# Interface substitutions in a minibinder against a *Litoribacter ruber* pyrophosphokinase

## The target surface

The binder covered a loop-rich surface of 2-amino-4-hydroxy-6-hydroxymethyldihydropteridine pyrophosphokinase from *Litoribacter ruber*, where nonpolar side chains and accessible backbone lay beside charged residues. All structures and outcomes here were computed, and none was confirmed by experiment.

Target sequence: MSQVVLLLGGNIGDRLKYLSRANSEMQKVFSIKKLSAVYETAPWGTDSQQAYLNQAMVVDTDMPAQEVLEVILGIEQKLDRVREQKWGDRTMDIDLIYYEDLVIQSENLTIPHPLMQDRRFVLIPLVEILPDFVHPVFGKSTRKLLEECLDRSEVSQLDQ

Starting binder, 92 residues: MDEEARRFAEEAIRVARNIARQLGPENPEEVKQYLLIYMKILRKRYRQGLSPEELEEFVDRSVELLRAGSSEEFERYVRETAEKFGRRRARL

A model of the two together, with the target as the first chain:
């Protein structure tokens, strides 16, 4: 079994409904070990979209990273069909953040996610569920990455 | 050496070693491509004055030194590079 860290996100339609459906699809394929609260990020410079909702997830799987990527892409496509294109854009993004503590580079997969250290909407949910996990390239915990992050976006937990 | 150049050098050494360890010595082009991603991040974060061409040269040379197994020569090269370009602003 390999530990995989994912970030789910969406800013179109009934975002909580689509997050719930994404969680359900993920549970059919993966063993979900940890799930963060849902966080909302204020829009930065555009006002044409709703604020983004994000949720971090840790799963266990026997699948190699490339197969995990293929599965999550299939789930994203399934969620797009259920949405029926009410707002025209993608319903849900599922990003691969970590696969164990490995560094993986291929044509269509870069792990750890190369932009995570600059994004509070990634680091905030991740600190909730993996505060002490050490980034295999920077050698820094999630907590330390957040302390050093230059992103000033407001990221707040949605009320329960 | 100023504080940003010193931090760039420390981080660049750590990052380069971790990437090389993970990807192994038999994949130098893969190491170079991955390392370039992270060196662009560090260059911006610590405002190092390397041009895109100079950054690619820095990565190429770093990989060569990591493969040669000379840890002291690699660290010296990174610190000298950081000192040389540390005060130049990326956007000036």
């Amino acid at each position: 079994m390999s530990q995989v860290v994912l970030l789910l996100g969406g800013n179109i339609g009934d975002r909580l409904k689509y997050l719930s459906r994404a969680n359900s699809e993920m549970q059919k394929v993966f063993s979900i070990k940890k799930l963060s609260a849902v966080y909302e990020t204020a829009p930065w410079g555009t006002d044409s979209q709703q604020a983004y909702l994000n949720q971090a997830m840790v799963v266990d799987t026997d699948m190699p990273a490339q197969e995990v990527l293929e599965v999550i892409l299939g789930i994203e496509q399934k969620l797009d069909r259920v949405r029926e294109q009410k707002w025209g854009d993608r319903t849900m993004d599922i990003d691969l953040i970590y696969y164990e503590d490995l560094v993986i580079q291929s044509e269509n997969l870069t792990i750890p996610h190369p932009l995570m250290q600059d994004r509070r909407f990634v680091l905030i949910p991740l600190v909730e569920i993996l505060p002490d996990f050490v980034h295999p390239v920077f050698g820094k915990s999630t907590r330390k990455l957040l302390e050093e992050c230059l992103d000033r976006s407001e990221v707040s937990q949605l009320d329960q | 050496m100023d504080e940003e150049a010193r931090r760039f050098a420390e981080e660049a050494i750590r990052v380069a070693r971790n990437i090389a360890r993970q990807l192994g010595p038999e994949n130098p082009e893969e190491v170079k491509q991955y390392l370039l991603i992270y060196m662009k991040i560090l260059r911006k974060r610590y405002r190092q004055g390397l041009s895109p061409e100079e950054l690619e040269e820095f990565v190429d040379r770093s990989v060569e030194l990591l493969r040669a197994g000379s840890s002291e020569e690699f660290e010296r090269y990174v610190r000298e590079t950081a000192e040389k370009f540390g005060r130049r602003r990326a956007r000036l």

Two binder helices formed the interface. Val15, Asn18 and Ile19 of the first helix and Tyr38 of the second gathered around the target loop bearing Val137 and Phe138. Binder Gln22, Leu23 and Tyr34 met the stretch around target Val103, while binder Arg7, Glu11 and Arg45 formed salt bridges. Each variant was made from, and compared with, the best design up to that point, termed the working design.

## Flanking positions and charged residues

Variant Q33E was predicted to behave as an improved binder. Position 33, in the binder's second helix, made no steady contact with the target as either glutamine or glutamate. The substitution added a negative charge with little change in size, but the contacts did not explain the gain. Q33E was carried forward.

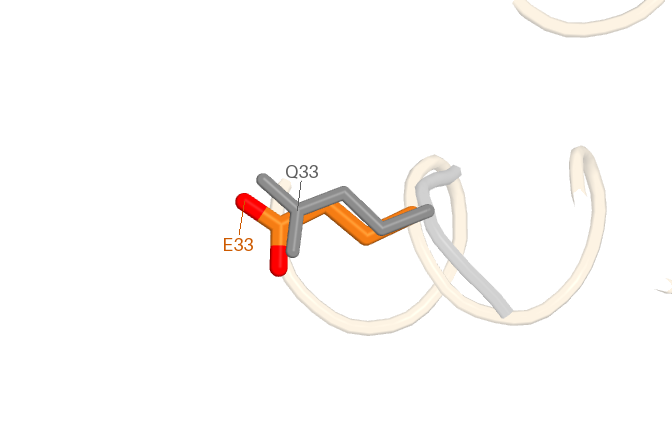
Q33E, with the old side chain in gray and the new in orange; target residues, blue in the close-ups, are too distant to be drawn here. In every panel, a dashed line is a polar contact in that particular model; the text counts only contacts that most of the models share.

Much weaker binding was computed for R45P. Arg45, in the binder's second helix, had formed a salt bridge with target Asp118, and the variant could not be placed reliably on the target. Proline removes the charge and also lacks the backbone NH that a helix uses for hydrogen bonding, so either effect could have been responsible. Arg45 was retained.

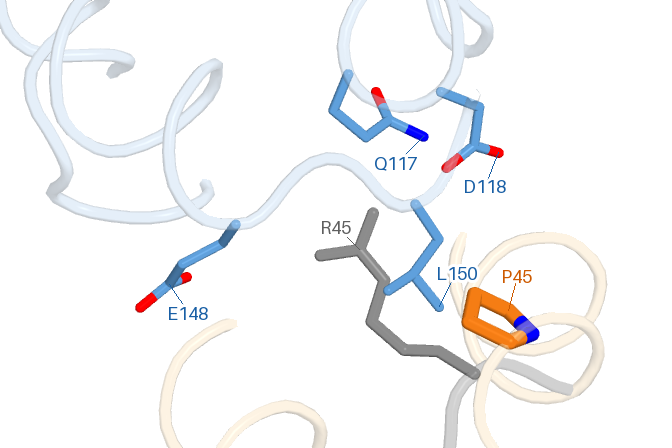
R45P beside target Gln117, Asp118, Glu148 and Leu150.

Carrying E11K, the binder was predicted to bind far worse than the working design. Glu11, in its first helix, had paired with target Lys140 while lying near target Glu148. Although lysine might have suited that acidic neighbour, no dependable complex emerged. Replacing attraction to Lys140 with repulsion probably mattered more, and Glu11 stayed.

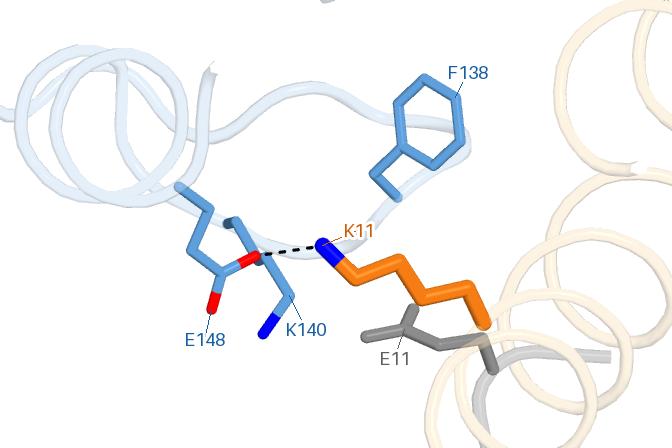
E11K with target Phe138, Lys140 and Glu148.

With the working design as the baseline, R14Y with L23D sharply lowered predicted affinity. In the binder's first helix, Arg14 had been near the like charge of target Lys140, and Leu23 had rested against target Val103. The variant's binding position was uncertain. An aspartate facing valine may have cost more than any relief of repulsion, but the substitutions were not tested separately. Neither was kept.

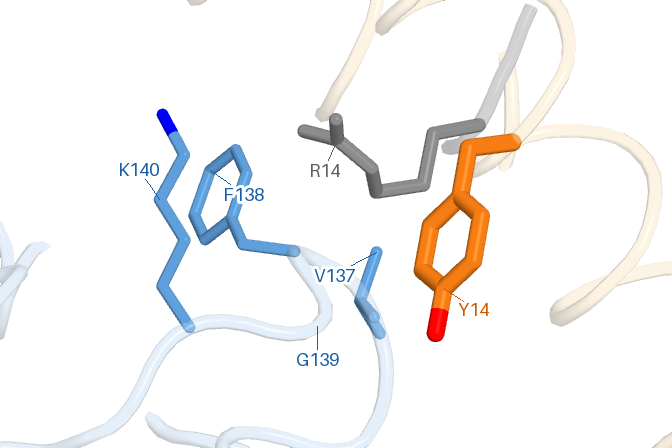
R14Y with target Val137, Phe138, Gly139 and Lys140.

## Around target Val103 and Gln105

Variant Q22L behaved as an improved binder in the predictions. Gln22, in the binder's first helix, had hydrogen-bonded to the backbone of target Asp101 and Val103 and lain against Leu102 and Val103. Leucine gave up those bonds and settled against target Val103 and Pro136. Elsewhere, binder Glu11 was no longer close to target Glu148. Exposed hydrogen bonds compete with water, so covering nonpolar surface may have been worth more here. Leu22 joined Glu33 in the working design.

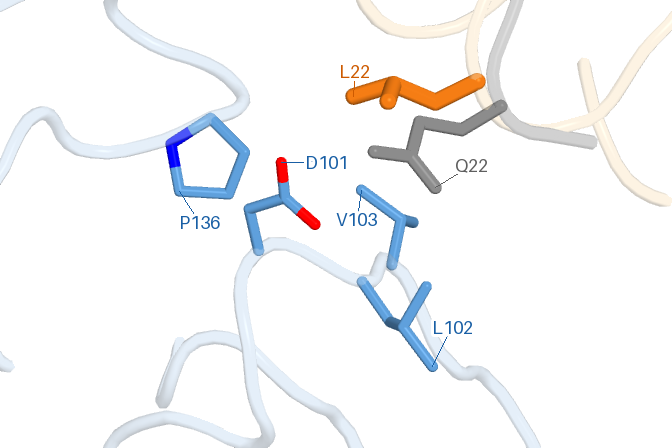
Q22L among target Asp101, Leu102, Val103 and Pro136.

For E30L, computed binding was much weaker. Glu30, in the binder's second helix, had only grazed target Gln105. Leucine made fuller contact with that polar residue, while binder Tyr34 lost its contact with target Thr110. These modest changes did not readily explain so large a loss, but added packing was evidently no guarantee of a gain. The substitution was dropped.

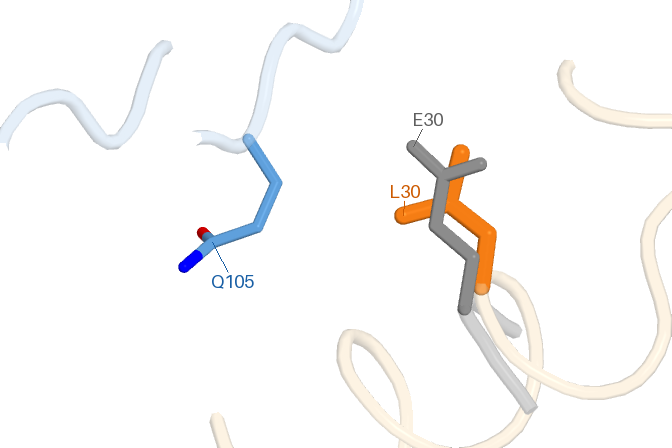
E30L next to target Gln105.

## The target's Val137 loop and the salt bridges

Carrying Y38R, the binder was expected to bind far worse than the working design. Tyr38, in its second helix, had lain against target His135, Val137 and Phe138, whereas the arginine variant had no well-defined bound arrangement. A flexible, charged side chain was probably a poor replacement for a broad ring on this largely nonpolar patch. Tyr38 remained.

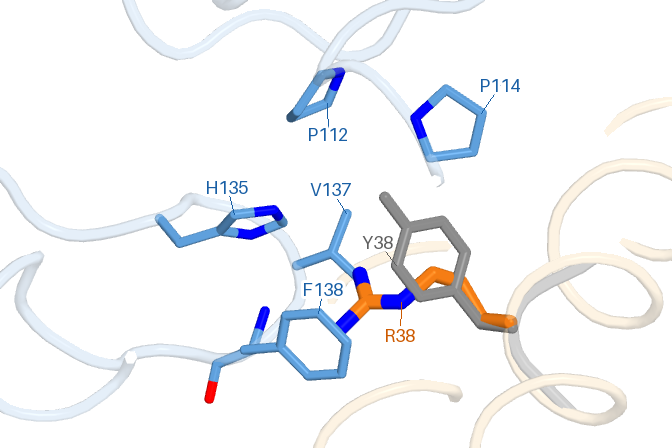
Y38R, laid onto the earlier design's pose, with target Pro112, Pro114, His135, Val137 and Phe138.

Relative to the working design, E11Q with R45S greatly lowered modelled affinity. Binder Glu11 and Arg45 had formed salt bridges with target Lys140 and Asp118, respectively, and with both neutralized the complex became uncertain. Since this variant introduced neither proline nor a reversed charge, it suggested that at least one of the bridges mattered in itself. Both original residues were kept.

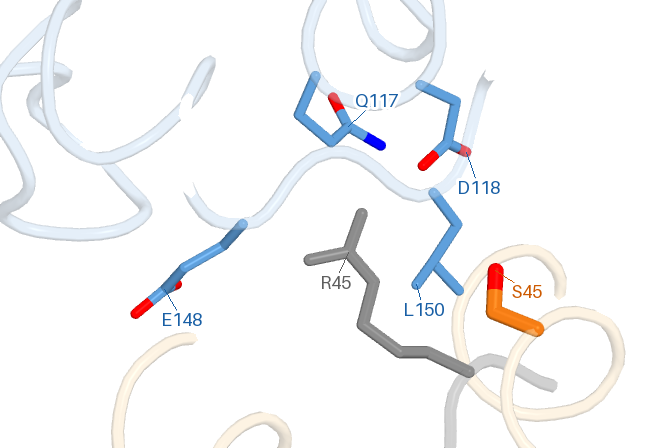
R45S with target Gln117, Asp118, Glu148 and Leu150.

Variant N18V was modelled as a severely compromised binder. Asn18, in the binder's first helix, had both touched target Val137 and hydrogen-bonded to its backbone. No reliable placement was found with valine, whose side chain cannot make that bond. Unlike the polar contacts at binder position 22, this one appeared hard to trade for hydrophobicity, and Asn18 was retained.

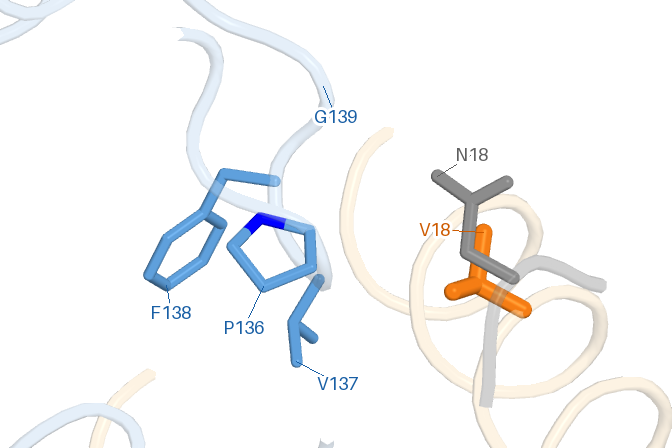
N18V beside target Pro136, Val137, Phe138 and Gly139.

## The packing faces of the binder helices

Much tighter binding was computed for R14V with Y34V. At binder position 14, valine removed the positive charge near target Lys140 and lightly brushed Val137 and Phe138. Binder Tyr34 had contacted target Val103, Gln105 and Thr110 and hydrogen-bonded to the backbone of Ile111; the smaller valine kept only the contacts with Val103 and Gln105. In addition, binder Glu33 now rested on target Gln105, and binder Glu11 again lay near target Glu148. Reduced repulsion at Lys140, a better seating of the second helix, or both could have contributed, and neither substitution could be credited alone. Both entered the working design.

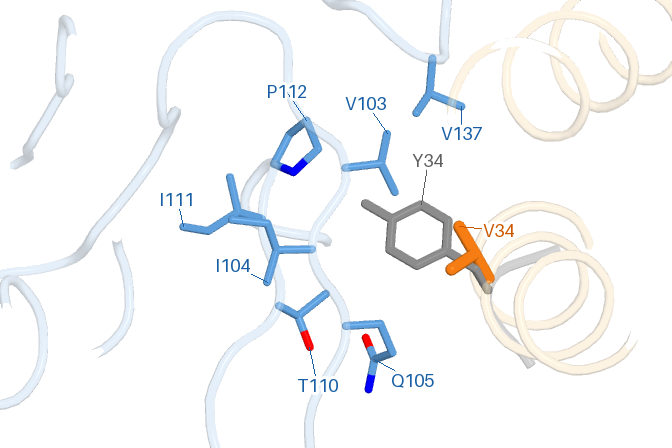
Y34V with nearby target residues, including Val103, Gln105, Thr110 and Ile111.

Carrying Y38S, the binder was predicted to bind far worse than this working design. Removing the ring that had covered target His135, Val137 and Phe138 left the binder without a trustworthy position. Serine preserved a hydroxyl group but presumably had too little reach and nonpolar surface for the patch. It was not adopted.

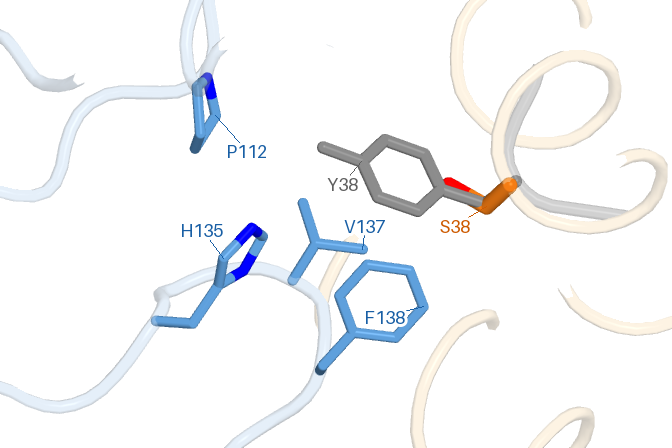
Y38S facing target Pro112, His135, Val137 and Phe138.

Against the same baseline, Y38I with L42K steeply reduced predicted affinity. The pair replaced the binder's ring on that patch with a smaller, branched side chain and put a charge where binder Leu42 had just reached target Phe138. The resulting complex was too uncertain to show new contacts. Isoleucine may have lacked the necessary shape, although the lysine could also have done harm. Both were discarded.

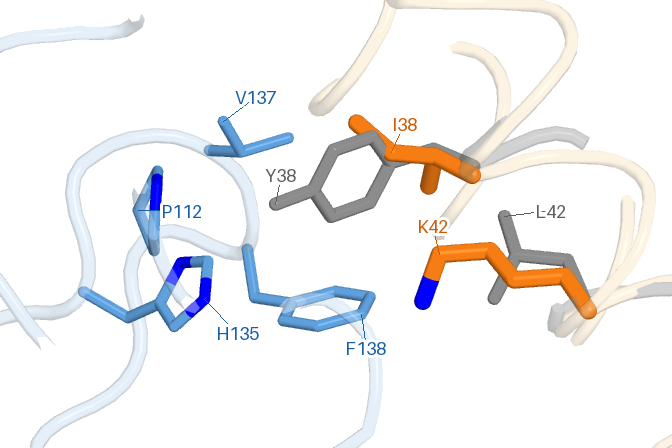
Y38I and L42K, laid onto the earlier design's pose, with target Pro112, His135, Val137 and Phe138.

The variant combining V15I and Y38S behaved as a much poorer binder in the calculations. Binder Val15 and Tyr38 had both contacted target Val137 and Phe138, and the variant gave no convincing arrangement. Y38S had already been damaging alone, so the result showed only that a slightly larger residue at position 15 did not compensate. The working design was unchanged.

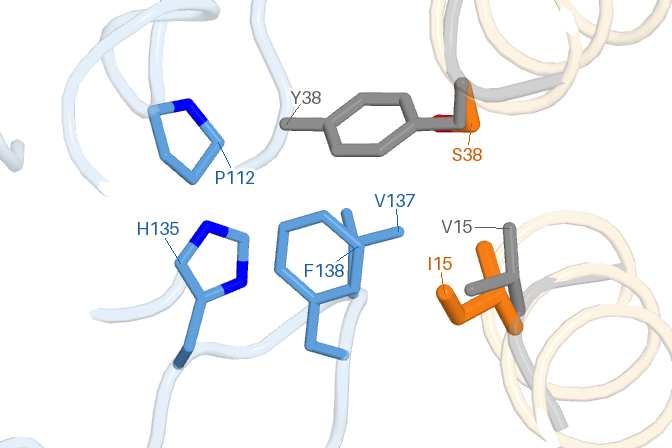
Y38S and V15I, superposed on the earlier design's pose, with target Pro112, His135, Val137 and Phe138.

Weaker binding was computed for L42F, though the loss was less severe than for the other rejected variants. Phenylalanine turned a marginal contact with target Phe138 into a full one, and binder Ile37, Tyr38 and Ile41 gained contact with target Pro114. However, binder Tyr38 parted from target His135, and binder Ile41 from target Gln117. The bulkier ring may have shifted the second helix into a less favorable position. Leu42 stayed.

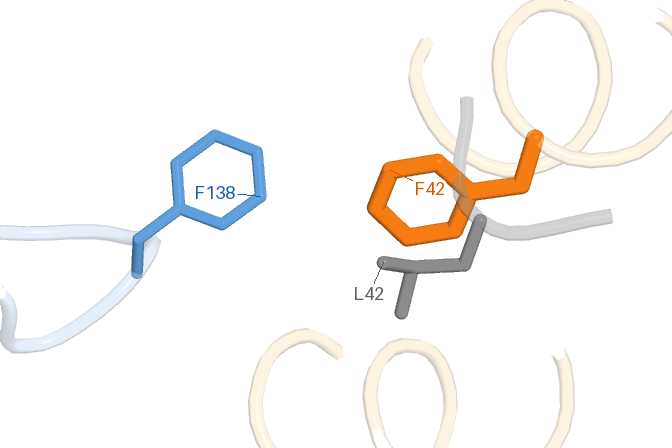
L42F alongside target Phe138.

Carrying V34S and I41M, the binder was expected to bind far worse than the working design. In its second helix, Ser34 still met target Gln105 but lost the contact that valine had made with Val103, while Met41 touched target Gln117 as isoleucine had. The lost nonpolar contact was the more visible explanation, although a cost from the flexible methionine was not excluded. Neither substitution was carried forward.

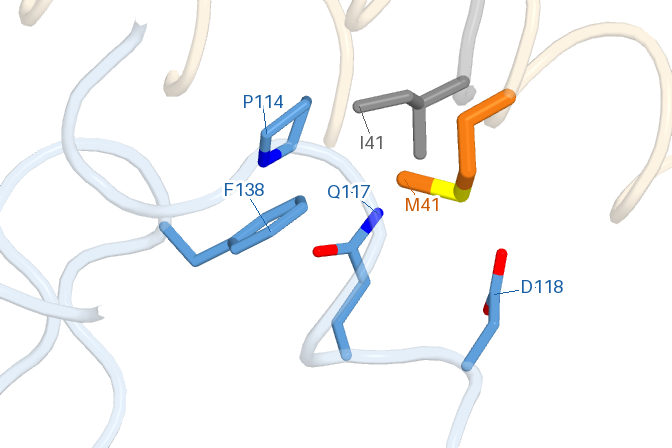
I41M with target Pro114, Gln117, Asp118 and Phe138.

Compared with the working design, N18D with L22M greatly lowered predicted affinity. Binder Asn18 had bonded to the backbone of target Val137, and binder Leu22 had covered target Val103 and Pro136; the variant's placement was unresolved. Aspartate resembles asparagine in shape but lacks its amide hydrogen-bond donor, which may explain the loss, in keeping with N18V. The methionine's share was unknown, and both were rejected.

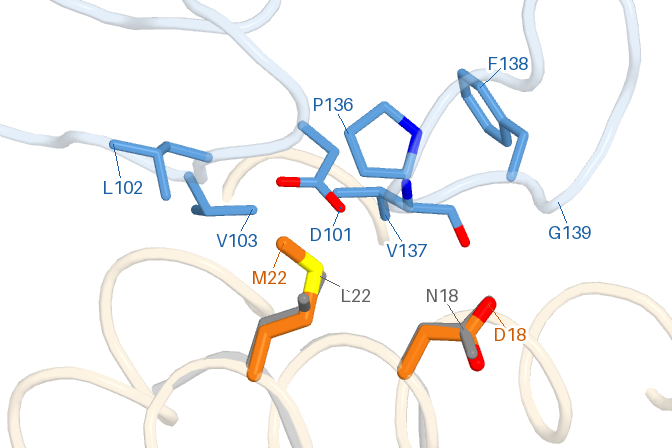
L22M and N18D, laid onto the earlier design's pose, with target Asp101 to Val103 and Pro136 to Gly139.

## The interface as a whole

The best design carried R14V, Q22L, Q33E and Y34V. It had a confidently modelled interface and was predicted to bind far better than the starting design.

Final sequence: MDEEARRFAEEAIVVARNIARLLGPENPEEVKEVLLIYMKILRKRYRQGLSPEELEEFVDRSVELLRAGSSEEFERYVRETAEKFGRRRARL

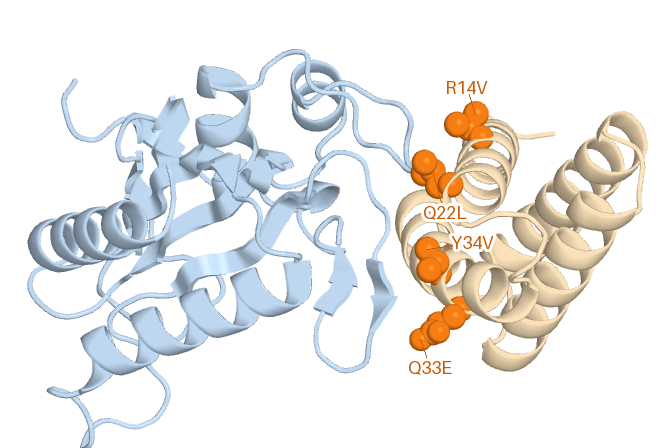
The final complex, with the target in pale blue, the binder in pale orange and side chains that differ from the start as orange spheres.

The predictions favored a binder that covered the target's His135, Val137 and Phe138 with an aromatic residue at position 38, where only tyrosine was accepted among the residues tried. Nonpolar binder Val15 and Ile19 packed on the same loop, and binder Asn18 supplied an amide to bond with its backbone. Around target Val103, the preferred binder residues were aliphatic: Leu22, Leu23 and Val34, although the last two were examined only in paired substitutions. Valine at binder position 14, in place of a positive charge near target Lys140, was favored together with Val34. An acidic residue at binder position 11 and a basic one at 45 matched target Lys140 and Asp118, and glutamate was preferred to glutamine at binder position 33.

The predictions disfavored giving up those salt bridges, placing proline at binder position 45, replacing Asn18 or Tyr38, and combinations that set polar or charged residues against the nonpolar patches. Extra hydrophobic contact did not always help, since leucine at binder position 30 and phenylalanine at 42 each added local packing yet lowered predicted affinity.